Scientist: We're looking at a nanobody against a bacterial N-acetyltransferase, an enzyme that moves an acetyl group from acetyl-CoA onto an amine. The sequence shown may be only one domain of it.
Target sequence: MTDDTLRITHNPAANRFQAELAGATAMLEYRIAGNTVTIFHTLVPPEHRGQGVAAELARTALDWARTQSLRVVPQCSYIAAFMRRNREYGDLLAD
Starting nanobody: QVKLQQSGGGLVQPGGSLRLSCAASESVSSDSFMGWYRQAPGNQRELVATITYDGDTDYADSVKGRFTISRDNAKNTVYLQMNNLEPGDTAVYYCNLLGENYSGRFEDYWGQGTQVTVSS

Predicted complex (target, then binder):
Amino acid sequence: MTDDTLRITHNPAANRFQAELAGATAMLEYRIAGNTVTIFHTLVPPEHRGQGVAAELARTALDWARTQSLRVVPQCSYIAAFMRRNREYGDLLAD
Amino acid sequence: QVKLQQSGGGLVQPGGSLRLSCAASESVSSDSFMGWYRQAPGNQRELVATITYDGDTDYADSVKGRFTISRDNAKNTVYLQMNNLEPGDTAVYYCNLLGENYSGRFEDYWGQGTQVTVSS
């Protein structure tokens, strides 16, 4: 089954990106200060592991940060590793 | 909780080769990263190489072209083939897994470390 139904939504009131998965919610959480977004949690419910959800959350959040001209602090180890592996996002890194 | 068991390492002359192995005690998710770090005395632990579940690799500049990371997902095992070793490669090598814990949050897990010594 091709998972073209994986839908990432942005909930700005809760400072998170999320995916609704059969009975569970995956999320990526952030906070904004000035022109800097700090991404500090990435969570994928255990029953939905290994399906690329964390990567899609990361891509969606980082693409969004770029459109908002935000610099990124990858406080979450997953996001730090993701940005290192996906070098097209390296220019977003905050100093 | 997952445990990482390393094997390999030892003493080798410059120009020699070694292969390191690291087996995870449980299946690892395809969202995880596995990799190798190293730490020489008096230095900070540094990244050597990483690999995704799908086999995409990344290397530190200092080892590029000499080291090859690979994984066998059926065995939950990652390998580091180290060729043309130099004295500067002397360090304790640590296996790393960046993967989900039981609650779904990503964490770093570390192997016990194995000594690699390159000397004449």
How does the nanobody sit?

Colleague: All three CDRs touch the target, and residues are numbered straight along each chain. In CDR1, Ser30 and Asp31 hydrogen-bond to the backbone of the target's Gly50, and Asp31 also to that of Gly52, while Phe33 lies against Tyr78, Ala81 and Arg85 on a helix. In CDR2, Thr52 rests on the target's Arg85, and Asp56 bonds to it through its own backbone. CDR3 does the most: Leu98 meets Ser77, Glu100 meets Arg49, Gly104 pairs backbone to backbone with Val44, Arg105 contacts His41, Phe106 nestles among Thr42, Ala54 and Tyr78, and Asp108 hydrogen-bonds to Ser77. From the framework, Leu47 touches Arg84.

Scientist: How far can I trust this?

Colleague: Structures and binding effects alike are computed, not measured, and may be mistaken. Each mutant is compared with the parent sequence, meaning the best design so far, and replaces it only if it is predicted to bind better.

Scientist: First, D58E+L98K+S103N. In the parent sequence, Asp58 in CDR2 just reaches the target's Arg84 and Arg85, Leu98 lies on Ser77, and Ser103 in CDR3 brushes Leu43 and Pro46. I'm tempted to drop this mutant from the panel. Would that mean missing a better binder?

Colleague: No, drop it; predicted binding falls sharply. The model can't place the new side chains reliably. Lysine puts a charge where a greasy leucine met the helix, which may hurt, but three edits arrive together and none can be singled out.

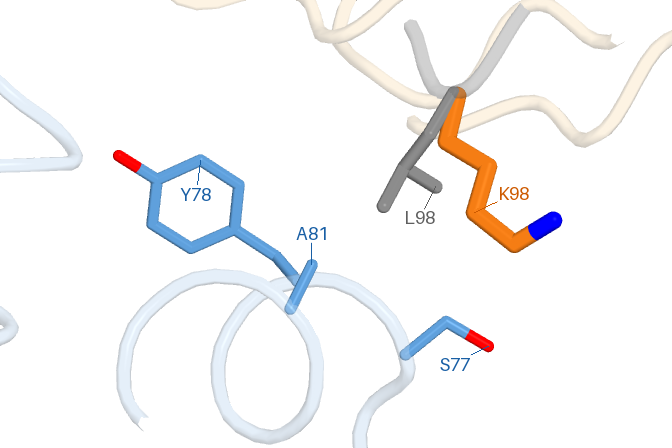
Close-up of L98K laid onto the earlier design's pose, with the old side chain in gray, the new one in orange and the target's Ser77, Tyr78 and Ala81 in blue. Each close-up shows one of several predicted models, with close polar atoms joined by dashes; the text goes by what most predictions agree on, which may be fewer bonds.

Scientist: True or false: D56E alone would outperform the parent sequence. Asp56, in CDR2, holds the target's Arg85 through a backbone hydrogen bond.

Colleague: False; it is predicted to bind less well. The pose is too uncertain to read contacts from. Glutamate keeps the charge and adds length, but nothing visible explains the loss.

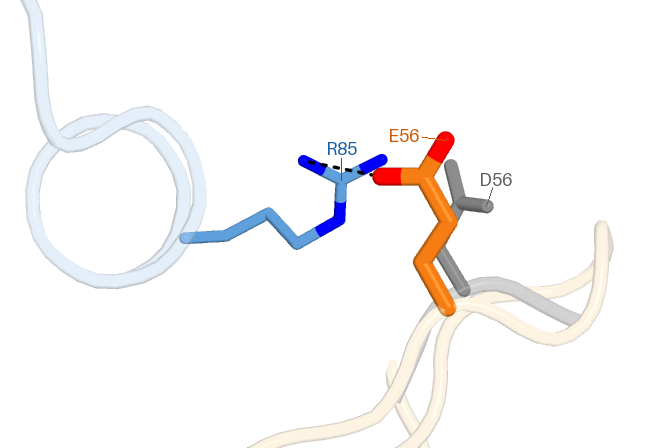
Close-up of D56E beside the target's Arg85.

Scientist: Next is Y102F. Tyr102, in CDR3, only skims the target's Pro46. Is the mutant an improvement or a regression in binding?

Colleague: A regression, by prediction. The edit removes just a hydroxyl group, and with no dependable pose for Phe102, the contacts don't say why that matters.

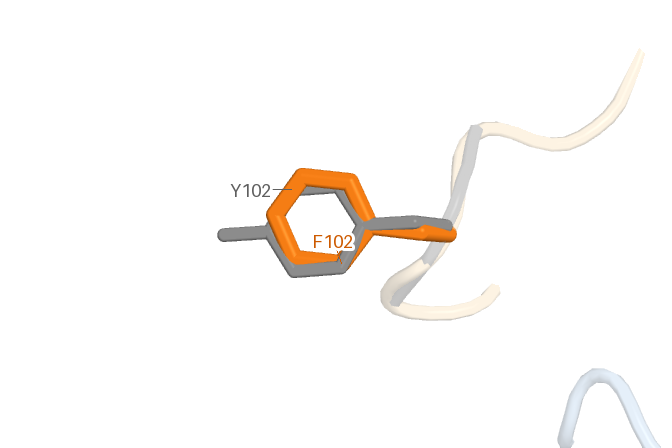
Close-up of Y102F, with no target residue close enough to be drawn.

Scientist: What's the verdict on T52Y+E100L+R105Y? Thr52 rests on the target's Arg85, Glu100 on Arg49, and Arg105 both hydrogen-bonds to His41 and lies against it.

Colleague: Favourable: predicted binding improves, so this mutant becomes the parent sequence. Tyr52 stays on Arg85, Leu100 touches Val44 as well as Arg49, and Tyr105 covers His41 and Leu43. Elsewhere, the binder's Asp54 gains a salt bridge with Arg85, while Asp31 loses its bond to Gly52 and Phe33 its contact with Arg85. Tyrosine's flat ring probably suits the histidine and leucine under position 105, though the gain belongs to the set.

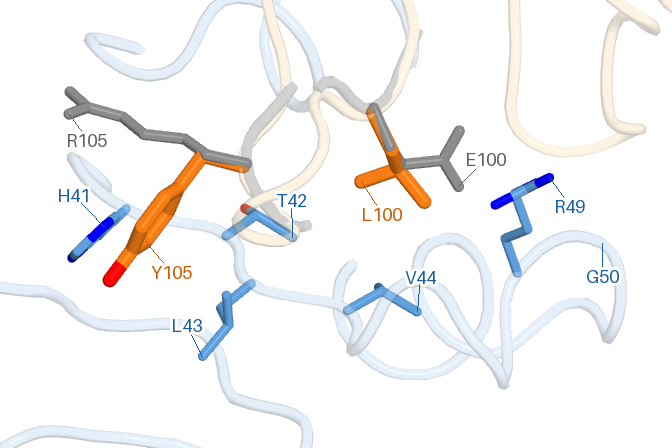
Close-up of R105Y and E100L near the target's His41, Leu43, Val44 and Arg49.

Scientist: Now F33I+D54Y+N101L. Phe33 lies on the target's Tyr78 and Ala81, Asp54 has that salt bridge with Arg85, and Asn101 in CDR3 comes near Pro46. Does this mutant render the binder less effective?

Colleague: Yes, much less effective, according to the prediction. None of the three new residues gets a trustworthy position. Tyrosine has no charge to offer Arg85, which may be part of the cost, but the edits aren't separated.

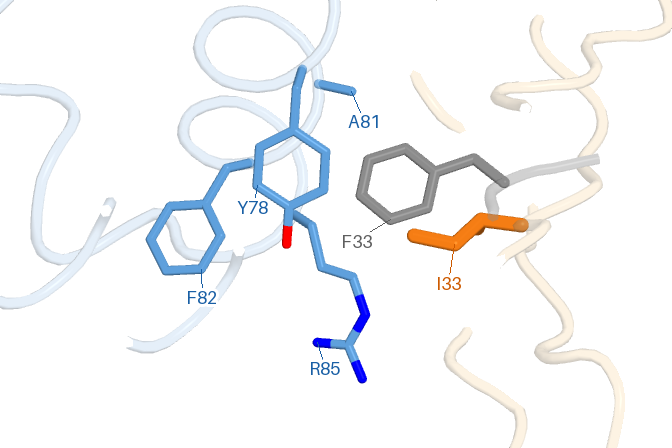
Close-up of F33I near the target's Tyr78, Ala81, Phe82 and Arg85.

Scientist: I'm tempted to drop L98I. Leu98 sits on the target's Ser77, and isoleucine is the same size and just as greasy. Would I be missing a better binder?

Colleague: Yes, keep it; it is predicted to bind better and becomes the parent sequence. Ile98 touches Tyr78 as well as Ser77, and Phe106 gains a backbone-to-backbone hydrogen bond with Thr42. With size and polarity matched, the side chain's different shape is the likely reason.

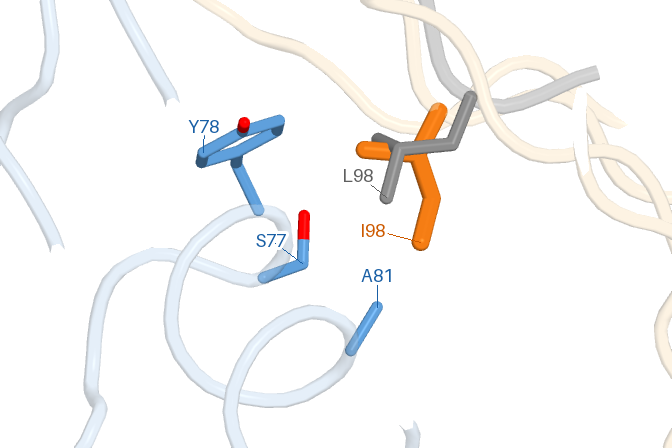
Close-up of L98I near the target's Ser77, Tyr78 and Ala81.

Scientist: True or false: S29F+S30G+I98L would outperform the parent sequence. In CDR1, Ser29 touches the target's Arg49 and Ser30 hydrogen-bonds to the backbone of Gly50. Ile98 rests on Ser77 and Tyr78.

Colleague: False; it is expected to bind far more weakly. Phe29 finds no lasting contact, Gly30 is merely close to Gly50, and Leu98 keeps Ser77 but not Tyr78. Leu47's contact with Arg84 and Phe106's backbone bond to Thr42 vanish too. Glycine has no side chain to replace serine's hydrogen bond, which plausibly contributes.

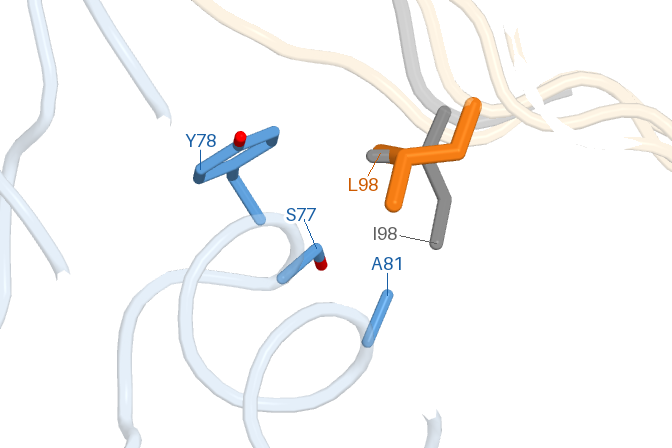
Close-up of I98L near the target's Ser77, Tyr78 and Ala81.

Scientist: G104L changes the CDR3 glycine that pairs backbone to backbone with the target's Val44. Improvement or regression?

Colleague: A regression, and a large one by prediction. The backbone bond survives, and Leu104 even touches Leu43, Pro45 and Pro46. So extra contact doesn't bring better predicted binding here; perhaps the spot has little room for a side chain.

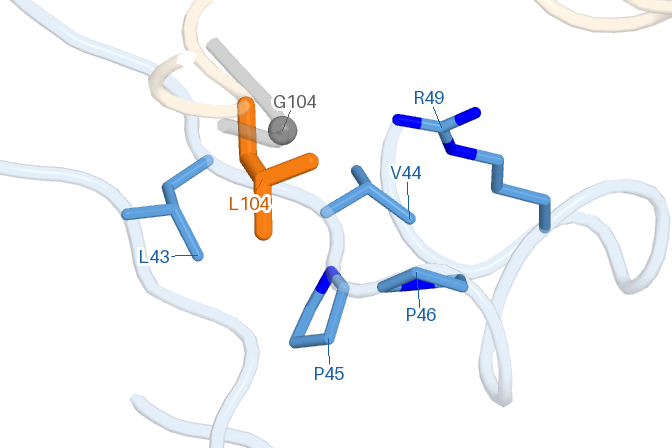
Close-up of G104L near the target's Leu43, Val44, Pro45 and Pro46.

Scientist: What's the verdict on D56E+L100E+Y102E? Asp56 now forms a salt bridge with the target's Arg85, Leu100 lies on Val44 and Arg49, and Tyr102 grazes Pro46.

Colleague: Favourable: binding is predicted to improve, and this is the new parent sequence. Glu56 keeps the salt bridge, Glu100 stays on Arg49 but gives up Val44, and Glu102 remains at the edge of Pro46. A negative charge beside Arg49 is a reasonable fit, though no single edit earns the credit. D56E did worse alone, but in an earlier parent sequence.

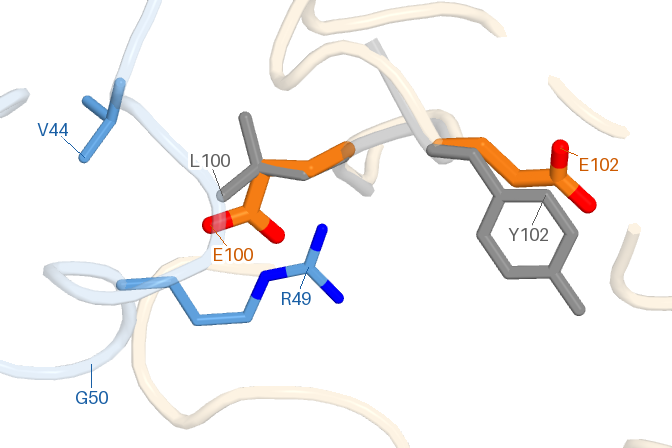
Close-up of L100E and Y102E near the target's Val44, Arg49 and Gly50.

Scientist: Does D31N+F33L+I98F render the binder less effective? Asp31 hydrogen-bonds to the backbone of the target's Gly50 and lies against it, Phe33 covers Tyr78 and Ala81, and Ile98 meets Ser77 and Tyr78.

Colleague: Yes, far less effective in the prediction, and the whole pose shifts. Asn31 is merely near Gln51 and Leu33 near Ser77, while Phe98 reaches Thr42, Val44 and Tyr78. The binder's Tyr37 picks up Ser77 and Ala80, and Tyr52 hydrogen-bonds to Arg85. Against that, Asp54's salt bridge, Glu100's contact with Arg49 and Gly104's bond to Val44 all disappear. Phenylalanine's extra bulk at 98 may drive the shift, but the other edits could too.

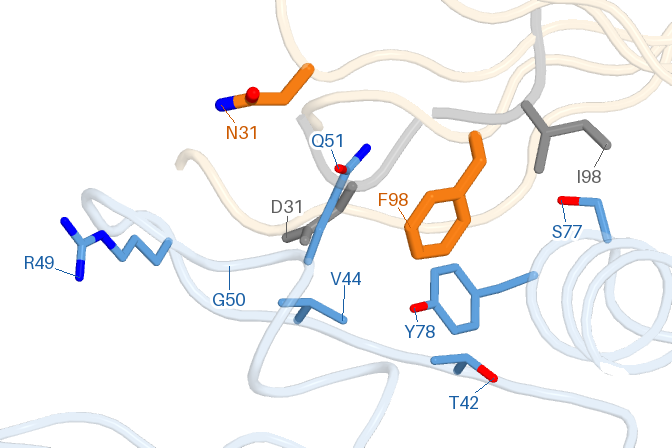
Close-up of I98F and D31N near the target's Thr42, Val44, Gly50, Gln51, Ser77 and Tyr78.

Scientist: I'm tempted to drop D31H+Y52F+E102S. Asp31 holds the target's Gly50, Tyr52 lies on Arg85, and Glu102 skirts Pro46. Would I lose a better binder?

Colleague: No, drop it; predicted binding declines steeply. His31 still touches Gly50 but without the hydrogen bond, Phe52 spans Arg84 and Arg85, and Ser102 has no stable partner. Glu100 gains a salt bridge with Arg49, while Glu56 trades its own with Arg85 for plain contact. Losing Asp31's hydrogen bond could account for some of the drop, though the edits aren't tested apart.

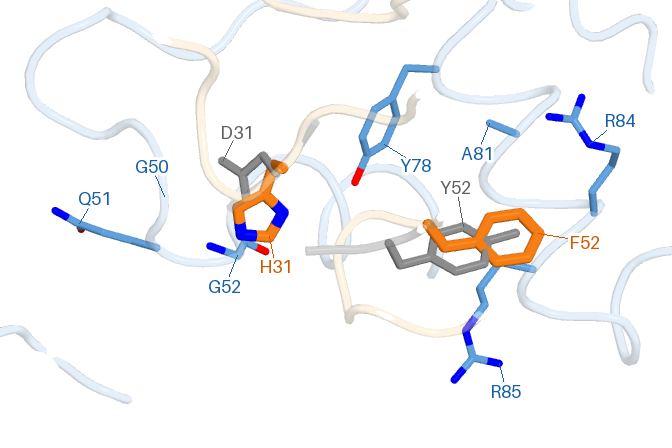
Close-up of D31H and Y52F near the target's Gly50, Arg84 and Arg85.

Scientist: True or false: Y52A would outperform the parent sequence. It trims the tyrosine on the target's Arg85 to a stub.

Colleague: False; the two are predicted to tie, so the parent sequence stays. Ala52 still touches Arg85, and Phe33 and Glu56 now lie against it as well. Those neighbours probably make up for the missing ring.

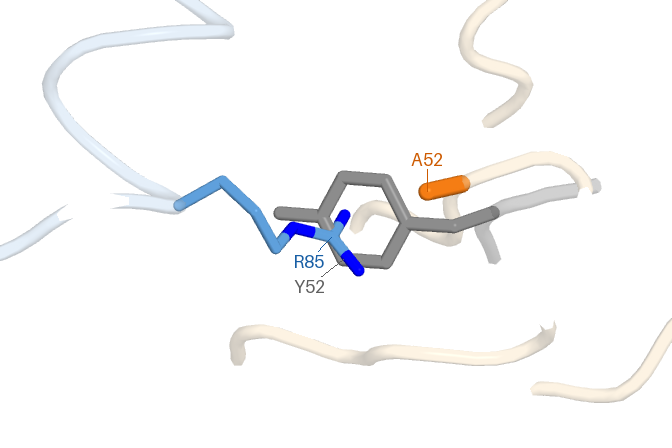
Close-up of Y52A beside the target's Arg85.

Scientist: Is D31E+G104P+F106L an improvement or a regression? Asp31 bonds to the target's Gly50, Gly104 pairs with Val44, and Phe106 pairs with Thr42 through its backbone while its ring fills the space by Thr42, Ala54 and Tyr78.

Colleague: A regression, and a severe one as modelled, with no dependable placement for any of the three. Proline stiffens the backbone right where the binder pairs with Val44, a likely problem, but the blame can't be divided.

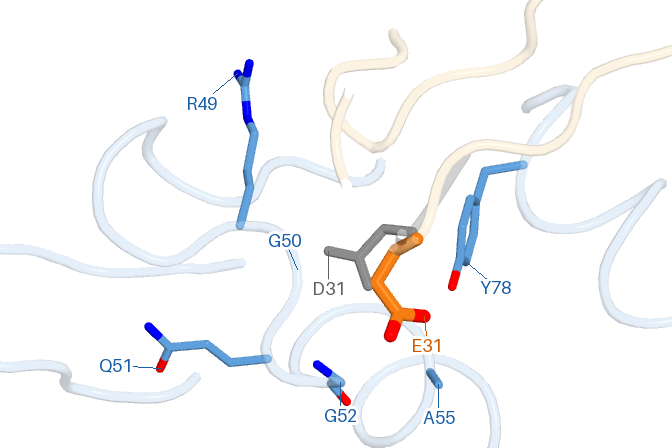
Close-up of D31E near the target's Arg49, Gly50, Gln51 and Gly52.

Scientist: What's the verdict on D108S? Asp108, late in CDR3, hydrogen-bonds to the target's Ser77.

Colleague: Neutral. Predicted binding is about unchanged, and the parent sequence stands. Ser108 sits near Ser77 without the hydrogen bond, so that bond seems to add little.

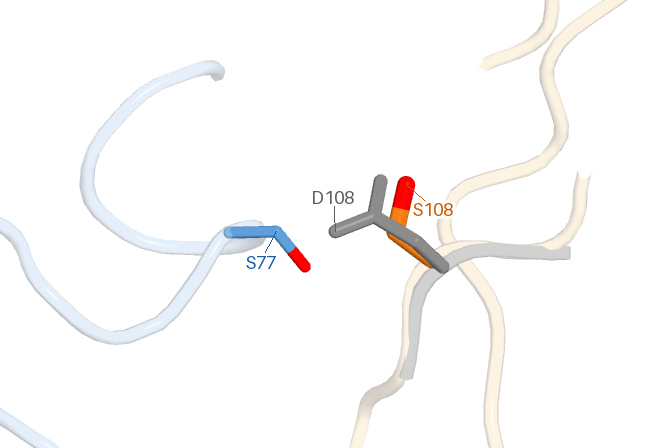
Close-up of D108S beside the target's Ser77.

Scientist: Does I98L, this time alone, render the binder less effective? Ile98 touches the target's Ser77 and Tyr78.

Colleague: Yes, much less effective, by prediction. Leu98 still meets both residues, so the listed contacts don't explain the size of the drop. It does agree with the earlier gain from L98I, and side-chain shape remains the likeliest difference.

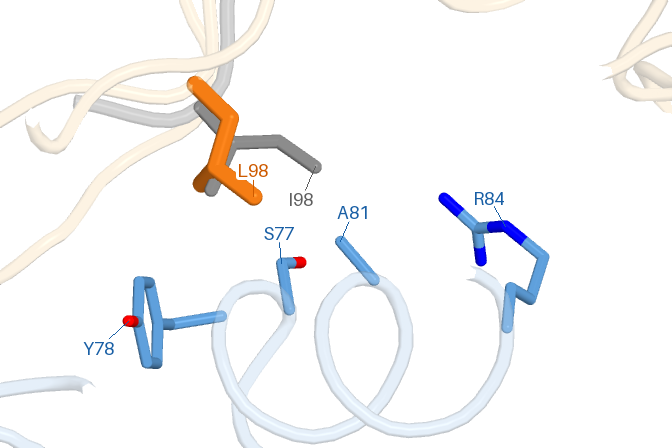
Close-up of I98L near the target's Ser77, Tyr78, Ala81 and Arg84.

Scientist: I'm tempted to drop D58E+E100D+G104A. Asp58 now has a salt bridge with the target's Arg87, Glu100 lies on Arg49, and Gly104 pairs with Val44. Would that be a mistake?

Colleague: No, drop it; binding is predicted to be far weaker, and the new residues have no reliable pose. Two of the edits keep their negative charge, so charge alone can't explain the loss. Side-chain length or the added methyl at 104 might.

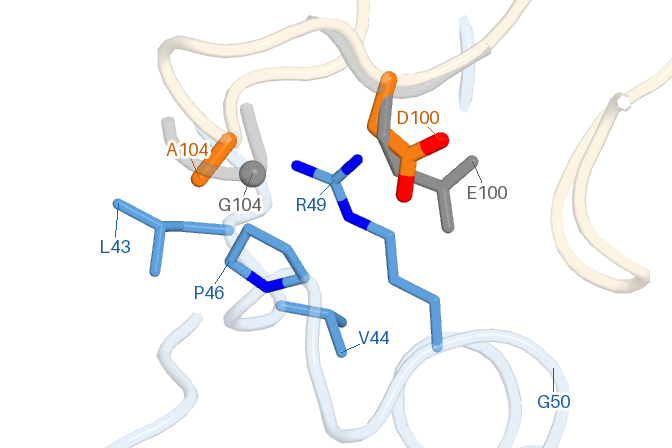
Close-up of G104A and E100D near the target's Leu43, Val44, Pro46 and Arg49.

Scientist: True or false: S29N+D31L+G104Y would outperform the parent sequence. Ser29 is at the fringe of the target's Arg49, Asp31 bonds to Gly50, and Gly104 pairs with Val44.

Colleague: False; it is predicted to do far worse, again without a usable pose. Leucine can't make Asp31's side-chain hydrogen bond, a probable handicap, but the large tyrosine at 104 is an equally open suspect.

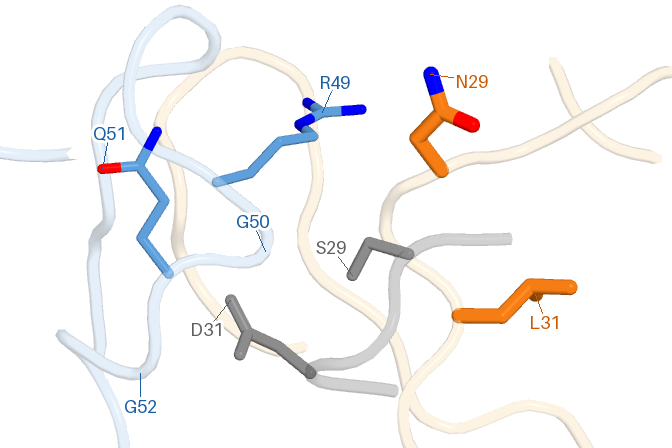
Close-up of D31L and S29N laid onto the earlier design's pose, near the target's Arg49, Gly50, Gln51 and Gly52.

Scientist: And G104A by itself, the smallest side chain that glycine can gain? The parent sequence has Gly104 paired with the target's Val44. Improvement or regression?

Colleague: A regression, and again a large one in the prediction. The bond to Val44 persists, Ala104 touches Leu43, and Glu100 even gains a salt bridge with Arg49. Since one methyl group costs this much, the likely reading is that the site has no room to spare.

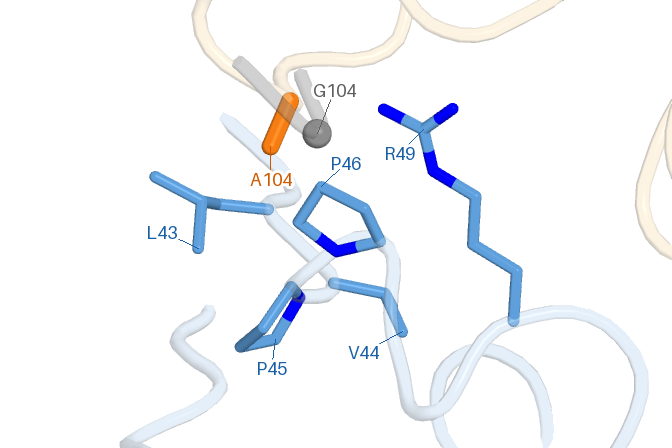
Close-up of G104A near the target's Leu43, Val44, Pro45 and Pro46.

Scientist: So which design comes out on top?

Colleague: The parent sequence formed by D56E+L100E+Y102E, which is predicted to bind far better than the start. It differs from the start by T52Y, D56E, L98I, Y102E and R105Y; position 100 is back to its original glutamate.
Final design: QVKLQQSGGGLVQPGGSLRLSCAASESVSSDSFMGWYRQAPGNQRELVATIYYDGETDYADSVKGRFTISRDNAKNTVYLQMNNLEPGDTAVYYCNLIGENESGYFEDYWGQGTQVTVSS

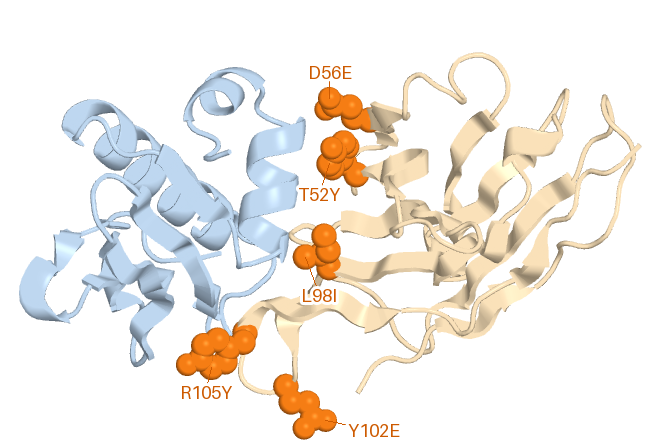
The whole final complex, with the target in pale blue, the binder in pale orange and the side chains that differ from the start as orange spheres.

Scientist: What does this target want from a binder?

Colleague: The predictions speak most clearly at two CDR3 positions, where single edits isolate the effect. Position 104, beside Val44, should stay glycine: alanine and leucine each cost a lot alone, even with the backbone bond intact. Position 98, against Ser77 and Tyr78, favors isoleucine over leucine; lysine and phenylalanine appear only in losing sets.

Scientist: And the rest of the surface?

Colleague: The target's arginines favor acidic partners: Asp54 and Glu56 at Arg85, Asp58 at Arg87, and Glu100 near Arg49. Length matters less predictably, since D56E loses alone yet belongs to a winning set, and leucine at 100 also once rode in a winning set. Asp31 and Ser30 suit the Gly50 backbone, and Phe33 and Phe106 suit the surface around Tyr78. Every replacement there loses, but always in company, so keeping them is prudent rather than proven. Tyr105 looks good over His41 and Leu43, though it was never tested alone.

Scientist: Where is there freedom, and what should I avoid?

Colleague: Positions 52 and 108 look tolerant: alanine and serine, respectively, leave predicted binding about level. Position 102 is murkier, because phenylalanine loses to tyrosine while glutamate wins only as part of a set. The predictions favor avoiding any side chain at 104, a swap of isoleucine at 98, and the loss of acidic groups facing the arginines. They also warn against counting contacts as proof, since several losing mutants gain some.